Edits to a minibinder against ribonuclease H

The target is ribonuclease H from Tissierellia, an enzyme that cuts the RNA strand of RNA–DNA hybrids.

Target sequence, possibly one domain of the protein: MDKIIIYTDGACSGNQNENNKGGYGAVLIYKEHKKEIYGGEKNTTNNRMELKGCIEALKLLKRNDIPVEVYTDSAYLCNCMNQKWYEKWRKNGWKNSKKKPVENRDLWIELIKLVESFDSIKFIKVKGHSGIELNELADSLANKGIEELE

Starting minibinder, 68 residues: DPEDEMAELIQEIERLFRQYRGSGDPELARAAREFQRIIESDSSTEEKVRQLRELLKRLKALAKRLSQ

In silico complex, binder last:
């Protein structure tokens, strides 16, 4: 069965307490077609860029009836999506058990809305530095996003 | 709440891995393999949290040594 395959990655450079730069990258594949995207953001985190890369890739899809598989090395993203932690967060007004806003709430809300619009979507954890060319390309694109912020 | 704690543990563990990924340290590589094993296991969320707490403790000690 034909699928849309997406590899995403996020990156940050610099110290967390300084004006840092982050970037996201994604590679989208459907049949013989390949599309590469990237972008950058100042004053951000790795996890925000992991979410942003996924969001921006899904926003490019014009159809929701083709199975989608998203490959990422982010356990943060994969576990939330696969264990559906967001269902409890929505019920609790997007607060964690400590009654604080869930980290990255703004991006989670956007991502979940997109994910729920697709008939079939899976999130698959890849091992970091596993030699998978498409994961390495997504990492390179994320770094390109950082470099172009100048 | 074990799901919230698991989310927090994963975020902190992954931050440490990213901070020190260029070190080439073999203990960091072993910790990364253990992290993957815990995440992929069929264990309950509570058991995974217990294992992730132990892993984070080891990573913090490693990070202190690598920060020199």
């Amino acid at each position: 069965m034909d699928k849309i395959i997406i590899y995403t990655d996020g990156a940050c450079s610099g110290n967390q307490n300084e004006n840092n730069k982050g970037g996201y990258g994604a590679v989208l594949i459907y049949k013989e077609h390949k599309k590469e995207i990237y972008g950058g953001e100042k004053n951000t985190t790795n996890n925000r860029m992991e979410l942003k890369g996924c969001i921006e890739a899904l926003k490019l899809l014009k159809r929701n009836d083709i199975p989608v598989e998203v490959y990422t090395d982010s356990a943060y993203l994969c576990n939330c999506m696969n264990q559906k932690w967001y269902e409890k967060w929505r019920k609790n007004g997007w607060k964690n058990s400590k009654k604080k806003p869930v980290e990255n709430r703004d991006l989670w809300i956007e991502l979940i809305k997109l994910v729920e619009s697709f008939d079939s979507i899976k999130f698959i954890k890849v091992k970091g530095h596993s030699g998978i060319e498409l994961n390495e390309l997504a990492d390179s694109l994320a770094n390109k996003g950082i470099e172009e912020l100048e | 709440d074990p799901e919230d704690e698991m989310a927090e543990l994963i975020q902190e563990i992954e931050r440490l891995f990213r901070q020190y990924r260029g070190s080439g340290d073999p203990e960091l590589a072993r910790a990364a393999r253990e992290f993957q094993r815990i995440i992929e296991s069929d264990s309950s969320t509570e058991e995974k949290v217990r294992q992730l707490r132990e892993l984070l403790k080891r990573l913090k000690a490693l990070a202190k040594r690598l920060s020199q």

The site on the target combines a helical surface bearing Ala75, Tyr76, Trp85, Lys88 and Trp89 with a polar loop around Ser97. The binder lays its first helix across this surface, with further contacts from its second helix.

Every structure and outcome described here is computed rather than measured. Each candidate edits the working design, meaning the best binder so far, and is compared with it. Edits are dropped unless stated otherwise.

1. Problem: Do R15L and F35E leave predicted binding better or worse than in the working design? Solution: Far worse, with no reliable placement on the target. Binder Arg15 has no steady target contact, whereas Phe35, on the second helix, rests against target Ala75. Putting a charge at that nonpolar contact is the likelier cause.

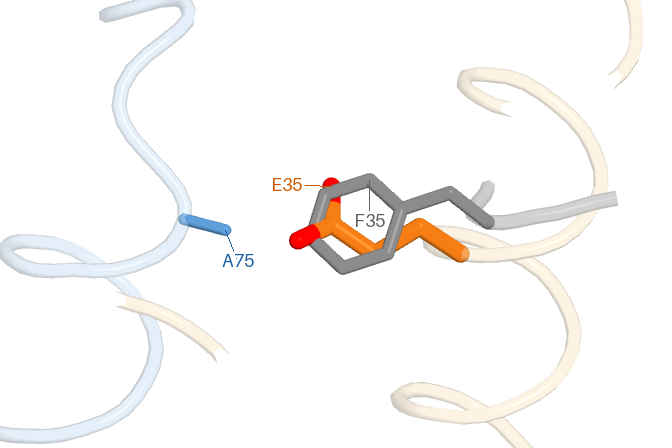
F35E beside target Ala75, with the old side chain gray, the new one orange and the target blue. These views use one predicted model apiece and draw its polar contacts as dashes; the description keeps to bonds found in a majority of the models.

2. Problem: Would one expect the D4P, A7S candidate to bind less well than the working design? Solution: Yes, weaker binding is expected. Binder Asp4, early in the first helix, hydrogen-bonds to target Trp89 and Ser97, which proline only grazes. Binder Ser7 keeps alanine's contact with target Trp85, while binder Glu8 shifts from target Lys98 to Asn96 and Ser97. Losing the aspartate's bonds plausibly outweighs that compensation.

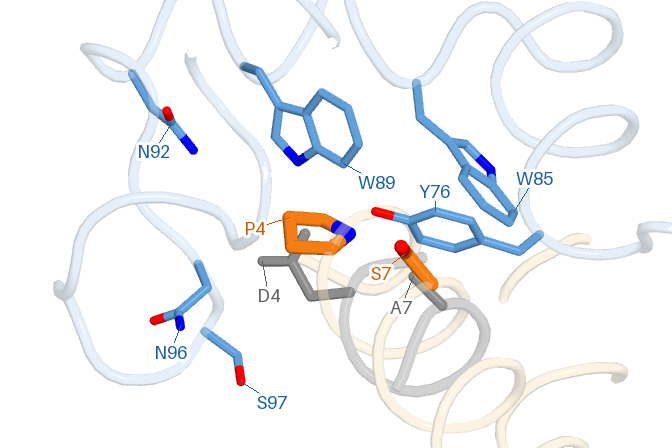
D4P and A7S near target Trp85, Trp89, Asn96 and Ser97.

3. Problem: Describe how the D4N, I10V candidate is predicted to bind compared with the working design. Solution: More weakly, in the prediction, and its position is uncertain. Asparagine removes the charge facing target Trp89 and Ser97. Valine shortens binder Ile10, which sits among target Ala75, Tyr76, Asn79 and Trp85. Either could be responsible.

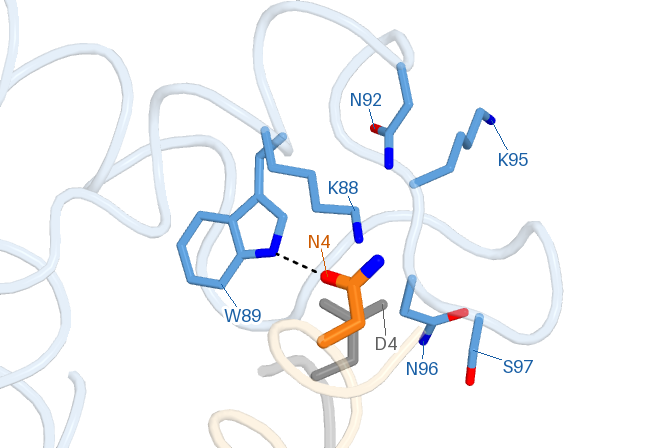
D4N near target Lys88, Trp89, Asn96 and Ser97.

4. Problem: Say whether A7R and I10R make predicted binding better or worse. Solution: Much worse, and no dependable arrangement emerges. Binder Ala7 and Ile10 both lie against target Trp85. Two long, charged side chains probably cannot fit this close, largely nonpolar patch.

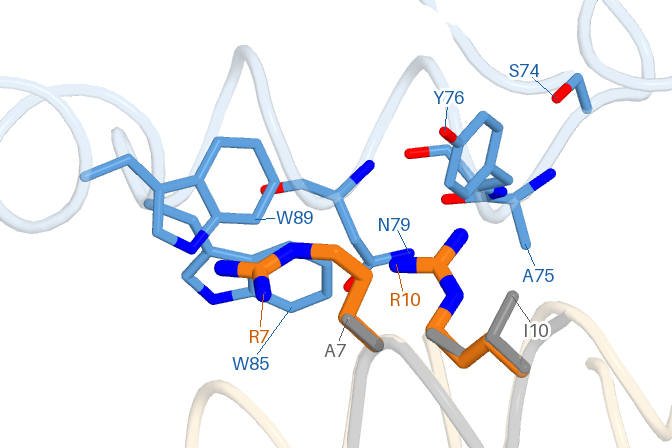
A7R and I10R laid onto the earlier design's pose, near target Ala75, Tyr76, Trp85 and Trp89.

5. Problem: Is the Q11D, E14L candidate expected to bind less well? Solution: Yes, much weaker binding is predicted, without a trustworthy pose. Midway along the first helix, binder Gln11 touches target Tyr76, and binder Glu14 hydrogen-bonds to the backbone of target Ala75 and Tyr76. Leucine's side chain cannot make those bonds, which may explain part of the loss.

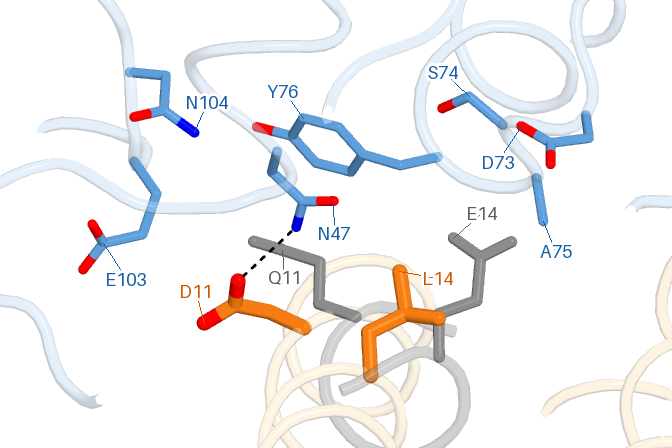
Q11D and E14L near target Asn47, Ser74, Ala75 and Tyr76.

6. Problem: How does the E3M, M6E candidate compare with the working design? Solution: It is predicted to bind more tightly, and both edits are kept. Binder Glu3 touches target Trp85 and forms a salt bridge with Lys88; methionine instead lies against Trp85, Lys88 and Trp89, a patch that plausibly suits a flexible nonpolar chain. Binder Glu6 preserves methionine's contact with target Trp85. Farther away, binder Arg21 gains contacts with target His129 and Asp139. Neither edit can be credited alone.

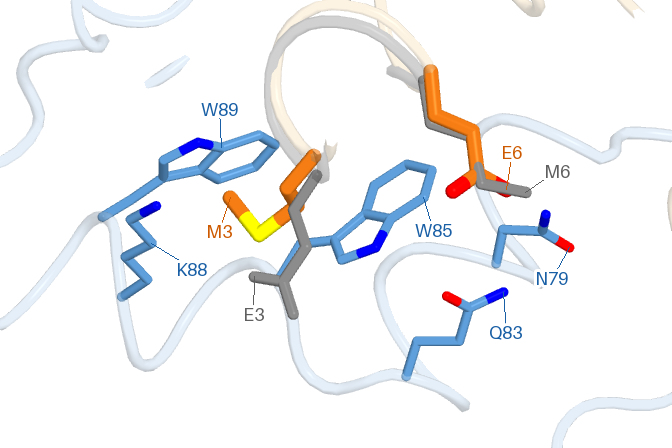
E3M and M6E near target Trp85, Lys88 and Trp89.

7. Problem: Do D1Q and E6A leave modelled binding better or worse? Solution: Worse. At the binder's tip, Gln1 still touches target Ser97 but lacks aspartate's salt bridge to Lys88. Binder Ala6 still meets target Trp85. Elsewhere, binder Met3 loses target Trp89, and binder Arg21 loses its bridge to target Asp139. The missing charge pairs may contribute.

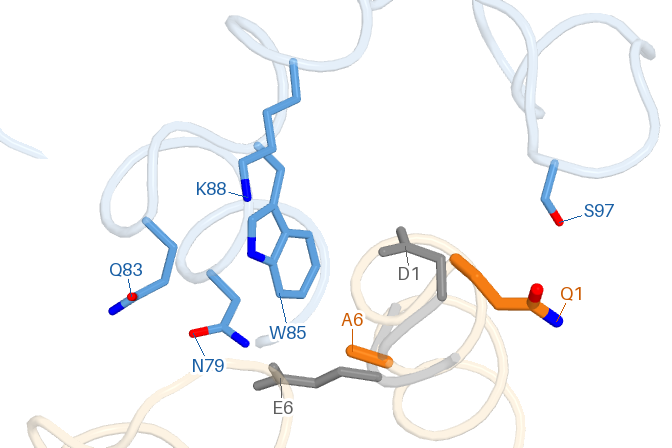
D1Q and E6A near target Trp85, Lys88 and Ser97.

8. Problem: Should the Q11T, E14D candidate be expected to bind less well? Solution: Yes, far weaker binding is expected, and its placement is unresolved. In the working design, binder Gln11 hydrogen-bonds to target Asn47, and binder Glu14 to the backbone of target Ala75 and Tyr76. Both replacements are polar but shorter, so they may fit these partners less comfortably.

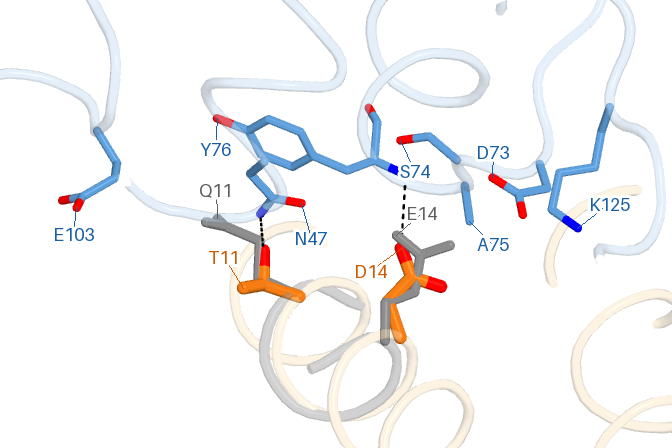
Q11T and E14D near target Asn47, Ser74, Ala75 and Tyr76.

9. Problem: Describe the predicted binding of the D4K, E14G candidate. Solution: It is predicted to be far weaker, with no settled pose. Lysine reverses the charge facing target Trp89 and Ser97, while glycine removes the side chain that bonds to target Ala75 and Tyr76. Two polar attachments are probably lost together, and glycine may also loosen the helix.

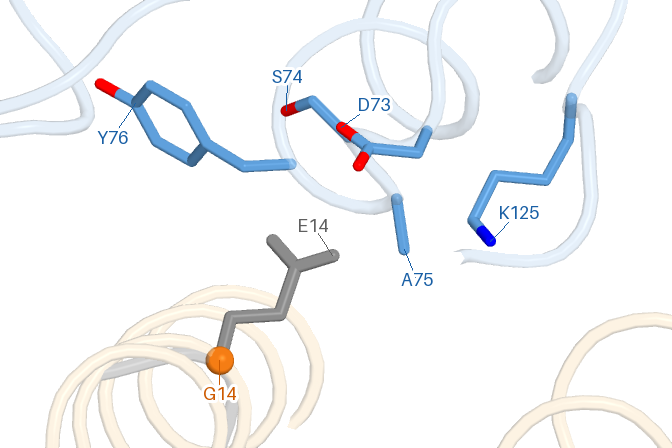
E14G laid onto the earlier design's pose, near target Ser74, Ala75 and Tyr76.

10. Problem: Say whether E6L and E14D leave computed binding better or worse. Solution: Far worse. Binder Leu6 touches target Trp85 as glutamate does. Binder Asp14 retains the backbone bonds to target Ala75 and Tyr76 and adds a hydrogen bond to Ser74. Some contacts shift elsewhere, but they do not explain so large a drop.

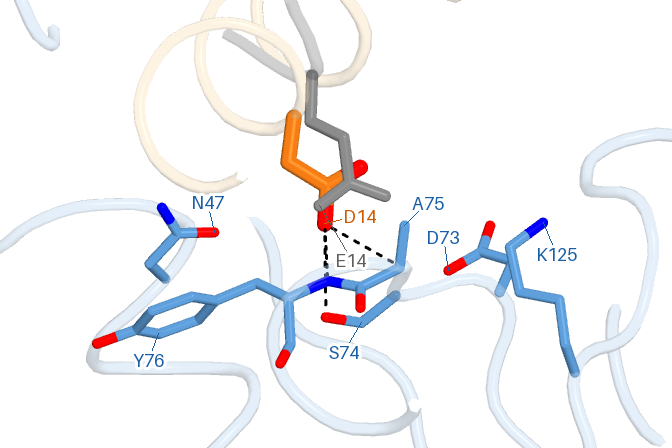
E14D near target Ser74, Ala75 and Tyr76.

11. Problem: Would the Q11Y, R18Q candidate be expected to bind less well? Solution: Yes, a large loss is predicted. Binder Tyr11 lies against target Asn47, Tyr76 and Glu103 but lacks glutamine's hydrogen bond to Asn47. Binder Gln18 trades arginine's salt bridge with target Glu50 for a bond to the backbone of target Cys12. The added packing seemingly cannot replace the original polar pairings.

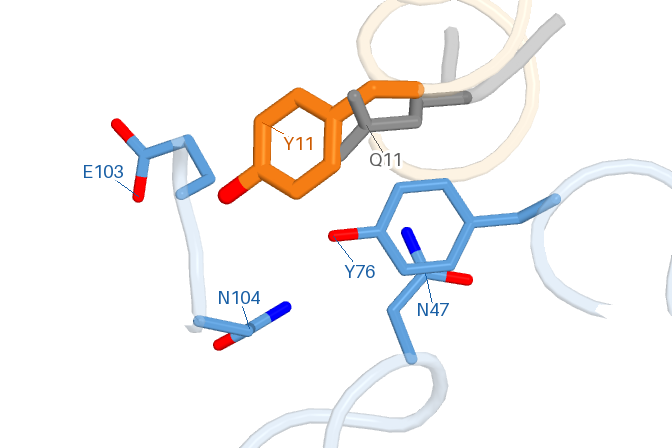
Q11Y near target Asn47, Tyr76 and Glu103.

12. Problem: How does the D4S, E14H candidate compare with the working design? Solution: It is predicted to bind much more weakly and cannot be placed with confidence. Serine may be too short to bridge target Trp89 and Ser97. Histidine's ring is probably a poor substitute for a carboxylate against the backbone of target Ala75 and Tyr76.

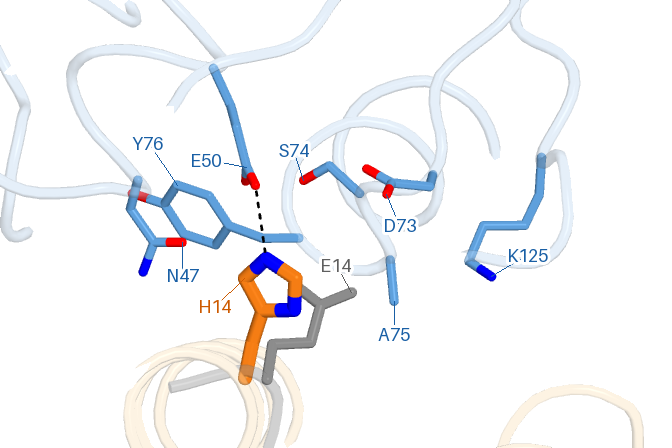
E14H near target Ser74, Ala75 and Tyr76.

13. Problem: Do A7V and R21K make predicted binding better or worse? Solution: Far better, and both edits join the working design. Binder Val7 keeps alanine's contact with target Trp85 and also reaches Trp89. In a binder loop, Lys21 retains the salt bridge to target Asp139 but gives up arginine's contacts with target Asp73 and His129. Binder Glu40 gains a bridge to target Lys127, while binder Ile10 leaves target Tyr76. A snugger fit against the tryptophans is a plausible reason, though the edits are not tested separately.

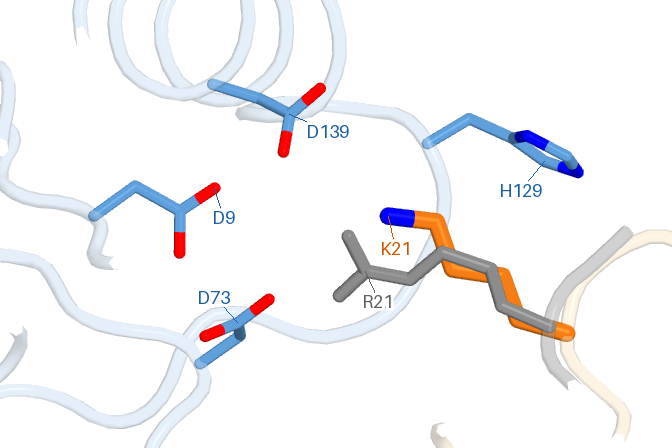
R21K near target Asp9, Asp73, His129 and Asp139.

14. Problem: Would one expect the E14L, Q36F candidate to bind less well? Solution: Yes, far weaker binding is expected, with no reliable pose. Binder Glu14 bonds to the target backbone, and binder Gln36, on the second helix, to target Lys125. Neither nonpolar replacement can supply those hydrogen bonds, which likely matters.

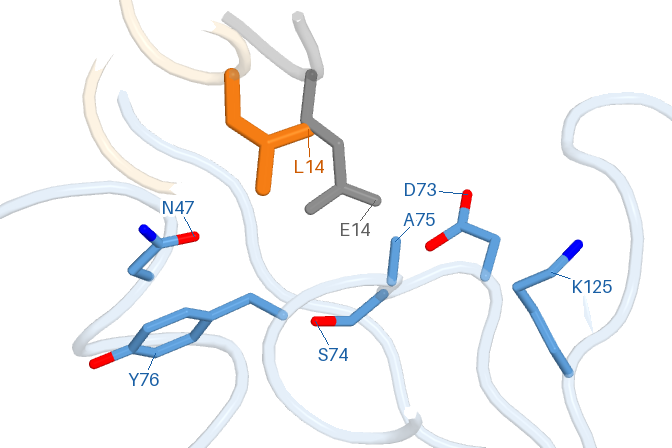
E14L near target Ser74, Ala75, Tyr76 and Lys125.

15. Problem: Describe how the E14H, R15Q candidate is modelled to bind. Solution: Modelled binding is much weaker, and the placement is uncertain. Binder Arg15 has no lasting target contact, so suspicion falls on losing Glu14's bonds to target Ala75 and Tyr76, although an indirect effect of R15Q remains possible.

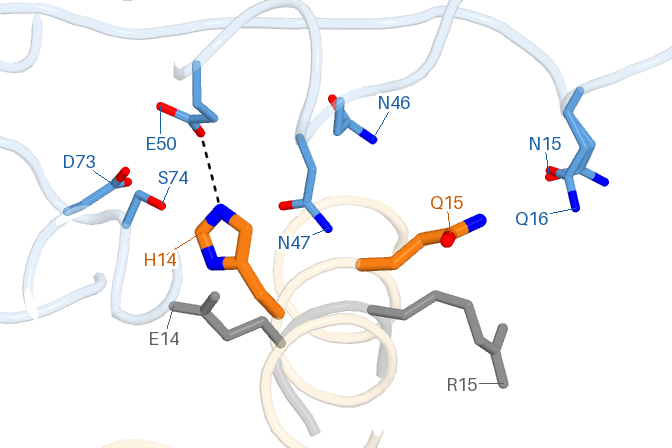
E14H and R15Q near target Asn46, Asn47, Glu50 and Ser74.

16. Problem: Say whether I10M and K48F leave predicted binding better or worse. Solution: Far worse, and the binder sits differently. Binder Ile10 touches target Ala75, Asn79 and Trp85, but methionine keeps only Trp85. On the third helix, binder Lys48 just brushes target Gln83, whereas phenylalanine leans on target Lys88. Either edit could drive the shift.

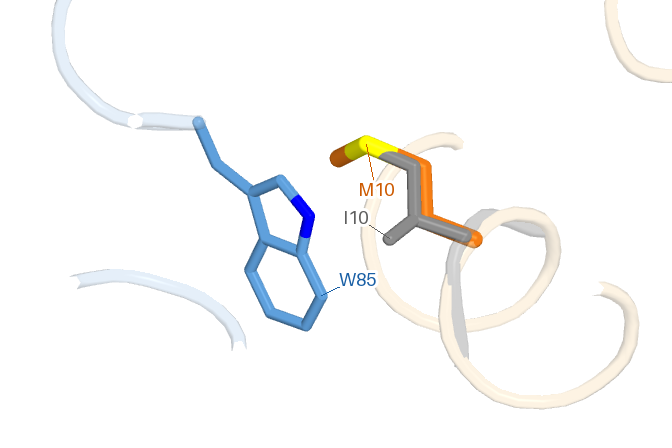
I10M beside target Trp85, with the earlier binder laid onto the candidate's pose.

17. Problem: Is the E6K, I10V candidate expected to bind less well? Solution: Yes, far weaker binding is predicted. Binder Lys6 stays on target Trp85 and adds a hydrogen bond to Gln83. Binder Val10 no longer reaches target Asn79, which binder Ile39 now touches, and binder Glu40 loses its bridge to target Lys127. As in candidate 3, valine may underfill the space, though the charge reversal could also contribute.

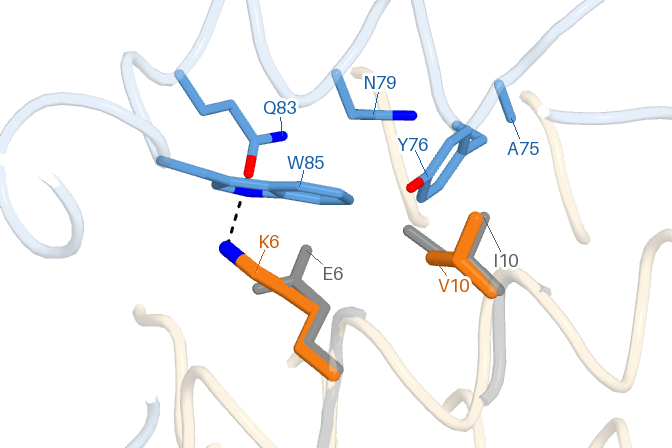
E6K and I10V near target Ala75, Asn79, Gln83 and Trp85.

The best design carries E3M, M6E, A7V and R21K. It is predicted to bind far better than the starting design, and its interface is modelled with confidence.

Final sequence: DPMDEEVELIQEIERLFRQYKGSGDPELARAAREFQRIIESDSSTEEKVRQLRELLKRLKALAKRLSQ

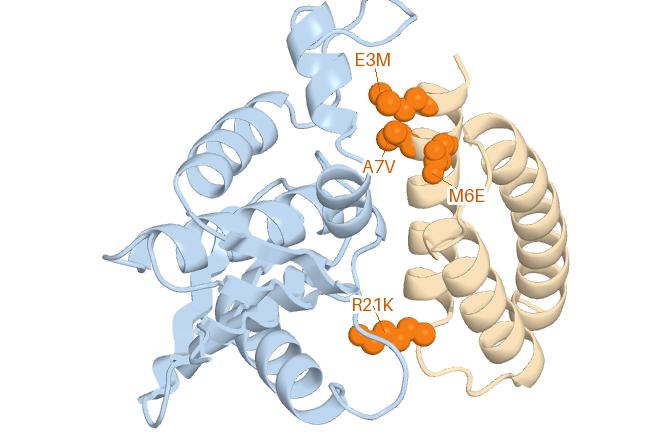
The final complex, with the target pale blue, the binder pale orange and the side chains changed by E3M, M6E, A7V and R21K as orange spheres.

The predictions favor a first helix that presents moderately sized nonpolar side chains to the target's tryptophans: binder Met3 and Val7 against target Trp85 and Trp89, and binder Ile10 among target Ala75, Asn79 and Trp85. Acidic residues flank this core, with binder Asp4 bonding to target Ser97 and binder Glu14 to the backbone of target Ala75 and Tyr76. Every candidate that replaces Asp4, Ile10 or Glu14 on the binder fares worse, although each also carries a second edit.

Around the core, the favored design keeps binder Gln11, Arg18 and Gln36 hydrogen-bonded to target Asn47, Asn46 and Lys125, respectively. It likewise pairs binder Asp1, Lys21 and Glu40 with the opposite charges of target Lys88, Asp139 and Lys127. The predictions argue against long charged side chains at binder positions 7 and 10, against nonpolar replacements for hydrogen-bonding residues, and against assuming that small steps such as I10V or E14D are harmless.